# Reshaping a minibinder against phosphinothricin N-acetyltransferase

The binder covers an exposed strand edge and a neighbouring helix of phosphinothricin N-acetyltransferase from the Terrabacteria group. One binder strand pairs with that edge, while the binder's first helix lies across the target's N-terminal residues.

Target sequence: MLGYVHAEVYESLYSKAGFNILALAVLPQAQGQGIGKCLLQGLEDEAKRRGYKFIRLNSADHRLGAHAFYEKVGYTCDKVQKRFIRIF

Starting binder: MKYEVDKEFLRELRRIARRSKRPSYLIVVADEDDEEVNRVLRRIEERSGGRLVIILLSAEDLQ

Predicted complex (target, then binder):
Amino acid sequence: MLGYVHAEVYESLYSKAGFNILALAVLPQAQGQGIGKCLLQGLEDEAKRRGYKFIRLNSADHRLGAHAFYEKVGYTCDKVQKRFIRIF
Amino acid sequence: MKYEVDKEFLRELRRIARRSKRPSYLIVVADEDDEEVNRVLRRIEERSGGRLVIILLSAEDLQ
């Protein structure tokens, strides 16, 4: 097992259905071999098969390596958001 | 060369299957000669009660 991507269906009142990526990981010894791109191509194929129109994710501001990876494989950082939380 | 199943990856996947309360998808890339990985992934999918859909890709098919 070389790597995985975990995604959920993402729906809103104002958009068509797509995938939200929850996690993507590649074994350290398998990195640099296109496994991450392969994982995302597989997810895109599944999205197309289901009629979904996009894949999106959030990546923490400090994860520059992840940002570069997603941009290299064709993803666009279209907005930056603040996260607010309230715990009870 | 045959990649061994990473025990930490399997532990993480089992955790995902146990915690899956909503339908979700897991794409996995593995060596095509690793039938053990395929059997383990099917068991994990089964234990999720169908909430986690696992799609296995072969590294050979992508190179």

All structures and binding effects here come from evaluating computer-generated interfaces, not from measurement. Each candidate mutates the best design so far and is compared with it.

## p.Tyr25Ile

With p.Tyr25Ile applied, predicted binding is greatly enhanced. This first-strand residue gives up its contacts with target Arg50, keeps Phe19, and now packs against Ala7 and Glu46. Binder Pro23 also gains backbone pairing with target Val9, suggesting that compact, β-branched isoleucine lets the strands pair further. The mutation is kept.

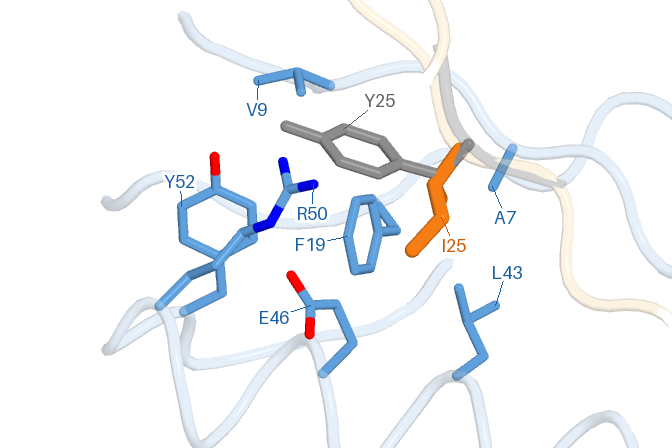
p.Tyr25Ile, with the old side chain gray, the new one orange and target residues, including Ala7, Phe19, Glu46 and Arg50, blue. Throughout, dashed lines are the polar contacts of just the one model drawn; the text counts only contacts that most of the models share.

## p.Asp6Ile and p.Ile27Gln

This variant is expected to bind far more weakly. In the first helix, position 6 loses its hydrogen bond and packing with target Met1. On the strand, Gln27 hydrogen-bonds to the backbone of target Gly42 and Leu43 but leaves Leu39. A polar amide may suit this greasy site poorly, though either mutation could be responsible. Both are dropped.

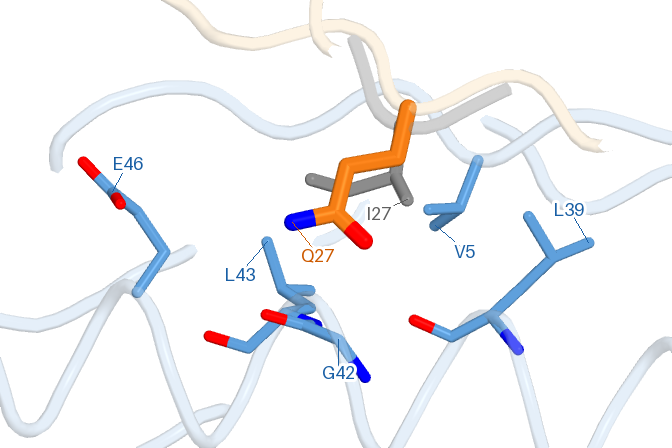
p.Ile27Gln beside target Val5, Leu39, Gly42 and Leu43.

## p.Val29Phe and p.Ala30Val

Assuming the binder acquires both strand mutations, the modelled complex is more stable. Phe29 retains target Leu2, Ile35 and Leu39 and adds Cys38, plausibly filling that hydrophobic patch better. Val30 only grazes target Met1, but binder Asp31 gains a hydrogen bond to that residue's backbone. Credit cannot be divided here, and both are kept.

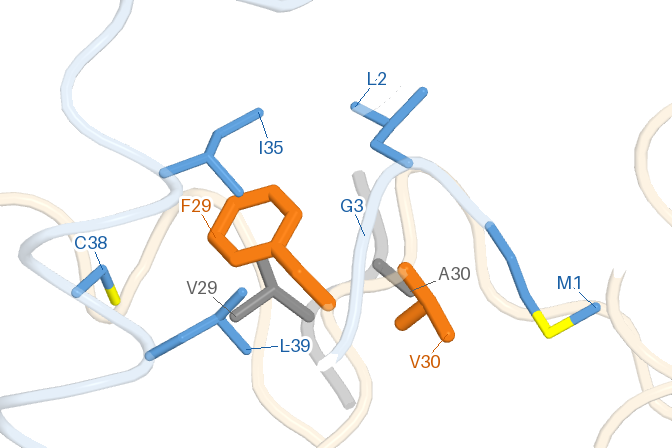
p.Val29Phe and p.Ala30Val near target Met1, Leu2, Ile35, Cys38 and Leu39.

## p.Phe9Met

The prediction for p.Phe9Met, in short: better binding. This first-helix residue lets go of target Leu2 and Gly3 but holds Met1 and Leu27, while binder Leu41 now reaches target Met1. Flexible methionine may settle here more easily than a rigid ring. It is carried forward.

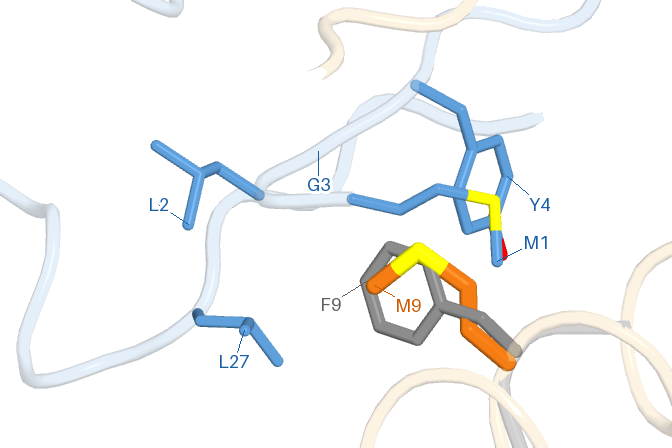
p.Phe9Met with target Met1, Leu2, Gly3 and Leu27.

## p.Ile25Tyr

With tyrosine restored, computed binding is sharply reduced. The hydrogen bond to target Arg50 returns, but packing on Ala7 disappears, as does the pairing of binder Pro23 with target Val9. Longer strand pairing again appears more valuable than that polar contact. Ile25 stays.

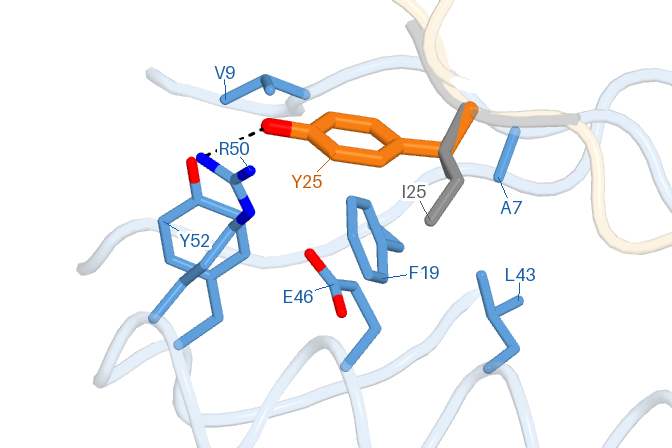
p.Ile25Tyr among target Ala7, Val9, Phe19 and Arg50.

## p.Leu57Arg

The p.Leu57Arg variant is predicted to bind on par with the best design so far. This second-strand residue keeps target Cys38 and trades packing on Leu39 for a salt bridge with Asp45. Gain and loss seem to cancel, and leucine remains.

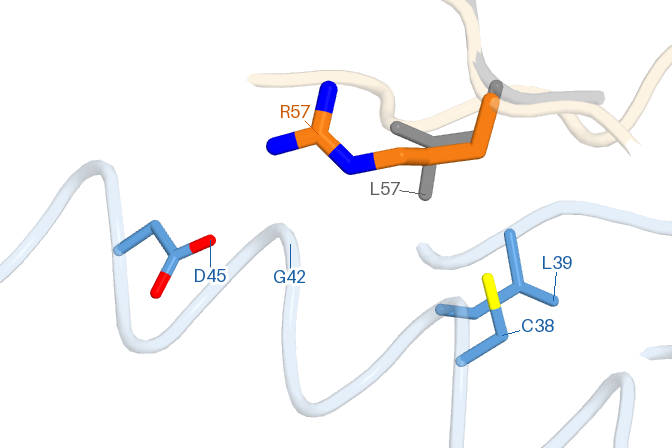
p.Leu57Arg facing target Cys38, Leu39 and Asp45.

## p.Leu41Glu

Assuming the binder acquires p.Leu41Glu, the modelled complex is much less stable. This second-helix residue loses target Met1, as do binder Asp6 and Val37, although binder Leu13 gains it. A charge probably disrupts the hydrophobic pocket around that methionine. The mutation is discarded.

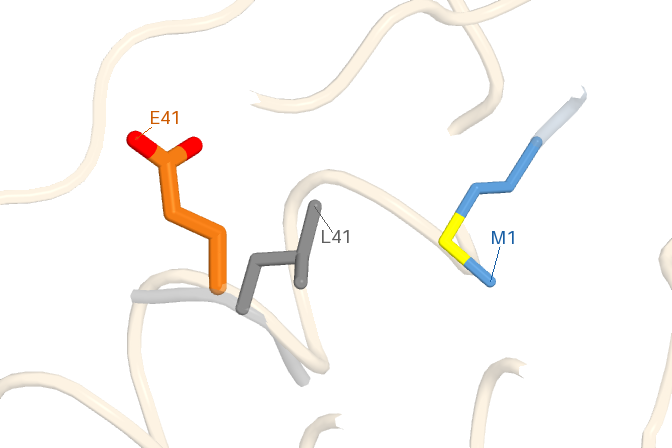
p.Leu41Glu and target Met1.

## p.Leu10Phe

For p.Leu10Phe, the forecast is much worse binding. Phenylalanine still touches target Met1 from the first helix, but binder Asp6 and Val37 lose their packing there and binder Asp31 its hydrogen bond. The larger ring may crowd the pocket, so Leu10 stays.

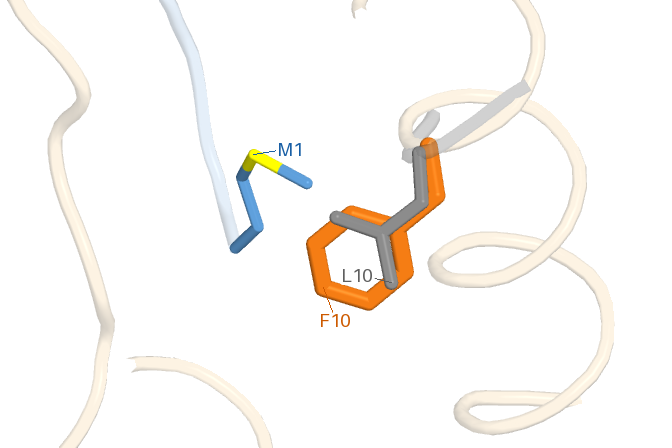
p.Leu10Phe against target Met1.

## p.Ile27Trp

With p.Ile27Trp applied, predicted binding falls steeply. Tryptophan reaches target Phe19 and Glu46 and leaves Leu39, while binder Pro23 separates from target Val9. Its bulk probably pries apart the end of the paired strands. Isoleucine is retained.

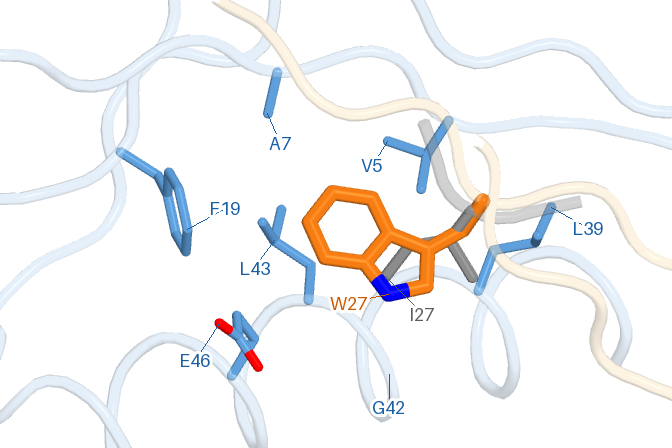
p.Ile27Trp among target Val5, Phe19, Leu39, Leu43 and Glu46.

## p.Glu12Asp and p.Phe29Tyr

This candidate is expected to bind more weakly. The shorter Asp12, in the first helix, no longer reaches target Tyr4. Tyr29 keeps phenylalanine's contacts but brings a hydroxyl to a nonpolar patch. Either could account for the decline, and neither is kept.

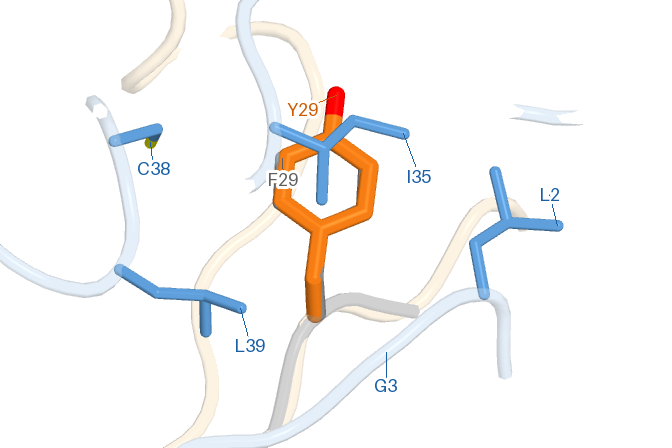
p.Phe29Tyr beside target Leu2, Ile35, Cys38 and Leu39.

## p.Val30Ala

Assuming position 30 returns to alanine, the computed complex is far less stable. Alanine packs on target Met1, which valine hardly touches, yet binder Asp31 loses its hydrogen bond there. Valine therefore matters in its own right, perhaps by steadying the strand and the following loop. It stays.

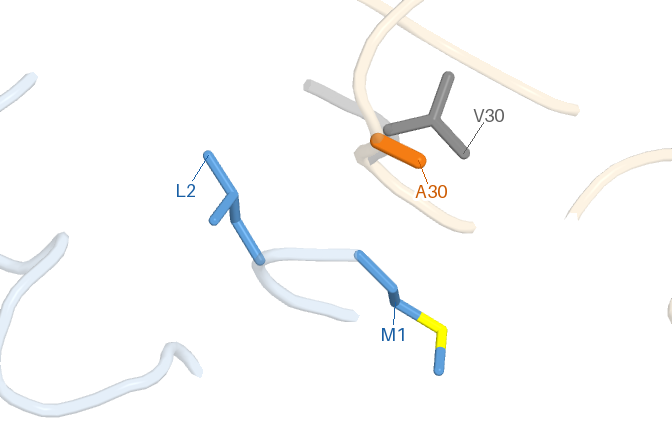
p.Val30Ala near target Met1 and Leu2.

## p.Pro23Leu

In brief, p.Pro23Leu is predicted to worsen binding. This loop position keeps its pairing and packing with target Val9, but binder Glu12 loses target Tyr4 and binder Ser20 loses target His6. Proline's rigidity may hold the loop in shape, and it is retained.

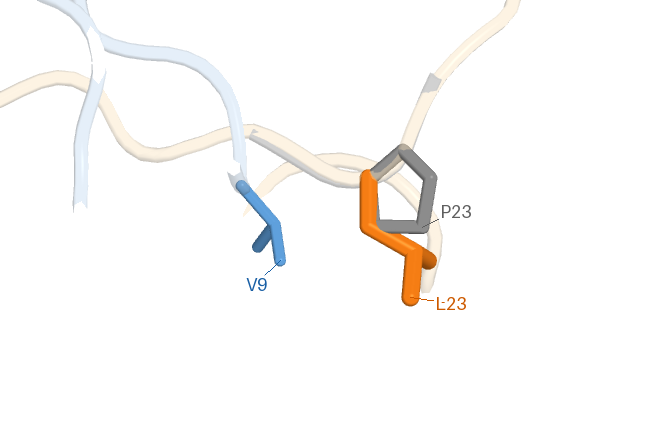
p.Pro23Leu next to target Val9.

## p.Ile27Trp and p.Asp31Glu

With both applied, modelled binding is greatly reduced. Trp27 again exchanges target Leu39 for Phe19 and Glu46. In the loop, Glu31 still touches target Leu2 but loses the hydrogen bond to Met1. Tryptophan alone was already very costly, so glutamate's share is unknown. Both are dropped.

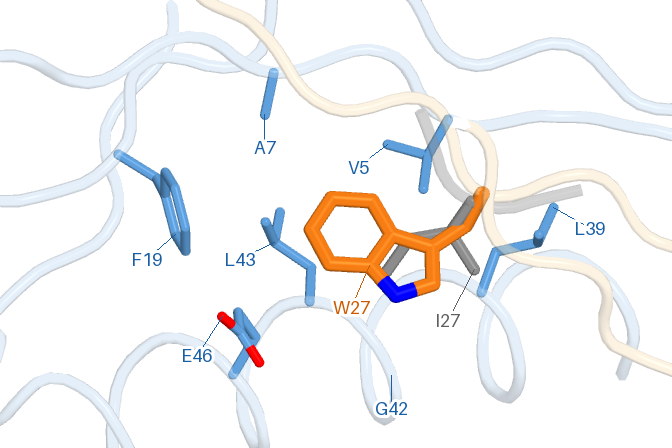
p.Ile27Trp with target Val5, Phe19, Leu39 and Glu46.

## p.Asp6Ser and p.Pro23Gly

This variant is expected to show weaker binding. Ser6 loses hold of target Met1, and Gly23 abandons target Val9 for a backbone hydrogen bond to Arg50. A new salt bridge from binder Lys21 to target Glu8 apparently cannot compensate. A looser loop would fit the earlier proline result, but the two effects are inseparable. Neither mutation is kept.

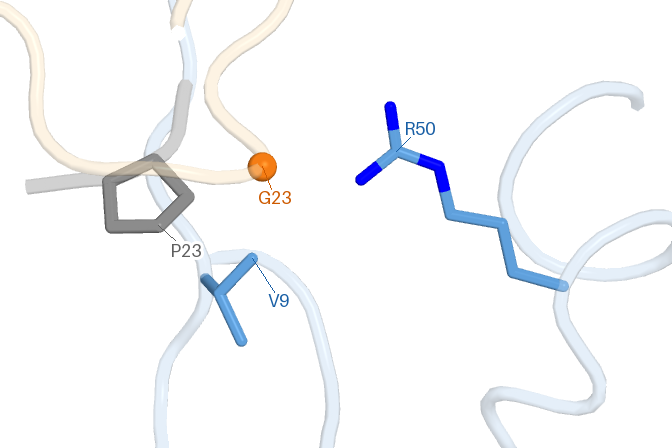
p.Pro23Gly with target Val9 and Arg50.

## p.Ile27Leu

Assuming the binder acquires p.Ile27Leu, the predicted complex is about as stable as before. Leucine keeps target Val5, Gly42 and Leu43. Like glutamine and tryptophan it loses Leu39, so moderate size and nonpolar character seem to matter more than that contact. Ile27 remains.

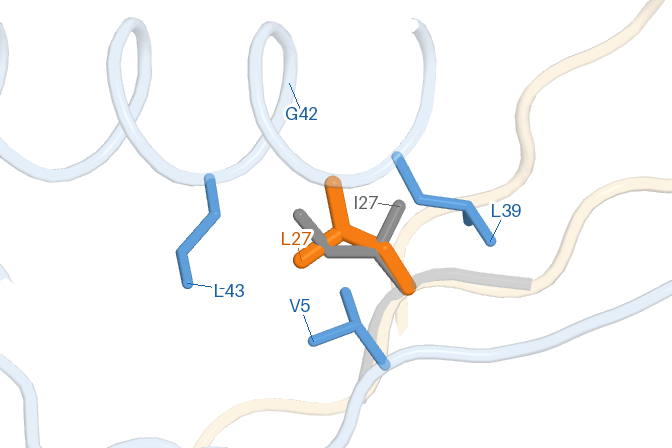
p.Ile27Leu among target Val5, Leu39, Gly42 and Leu43.

## p.Leu26Trp

The short version for p.Leu26Trp: much worse predicted binding. This strand residue keeps target His6 but loses Tyr4. Binder Glu12 and Ile16 also lose target Tyr4, and binder Ser20 its bond to target His6, suggesting that the indole displaces the first helix. Leucine stays.

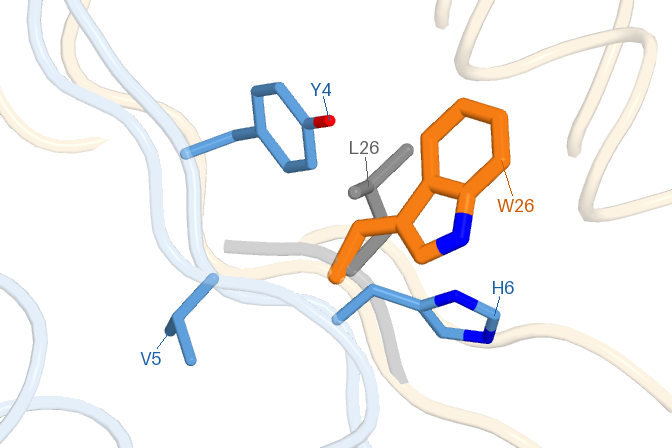
p.Leu26Trp beside target Tyr4, Val5 and His6.

## The resulting design

The best design carries p.Phe9Met, p.Tyr25Ile, p.Val29Phe and p.Ala30Val. It is predicted to bind far better than the starting binder, with a confidently modelled interface.

Final binder: MKYEVDKEMLRELRRIARRSKRPSILIVFVDEDDEEVNRVLRRIEERSGGRLVIILLSAEDLQ

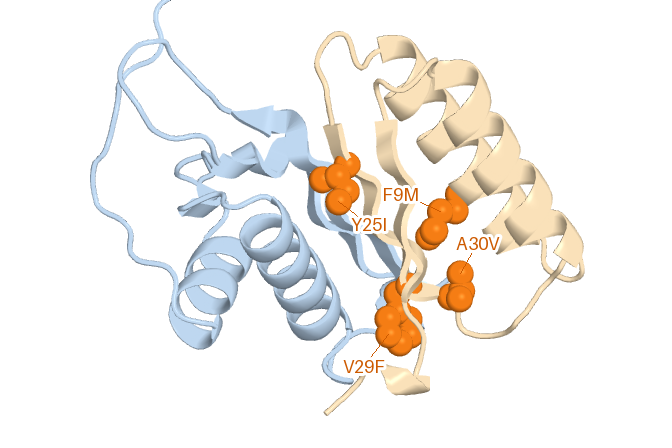
The whole final complex, with the target pale blue, the binder pale orange and side chains that differ from the start as orange spheres.

## What this target wants

The predictions favor continuous strand pairing, from binder Phe29 opposite target Leu2 and Gly3 to binder Pro23 opposite target Val9. Along this stretch they favor proline at 23, compact isoleucine at 25, leucine at 26 against target Tyr4 and His6, and isoleucine or leucine at 27. Phe29 covers the hydrophobic patch on the target helix, although its benefit was never isolated, and valine is preferred at 30.

Around target Met1, they favor a snug nonpolar pocket including binder Met9, Leu10 and Leu41, with binder Asp6 and Asp31 hydrogen-bonding to the target backbone. Binder position 57 accepts leucine or arginine.

The changes to avoid are aromatic bulk at binder positions 10, 25, 26 and 27, a negative charge at 41, and trading strand pairing for an isolated polar contact.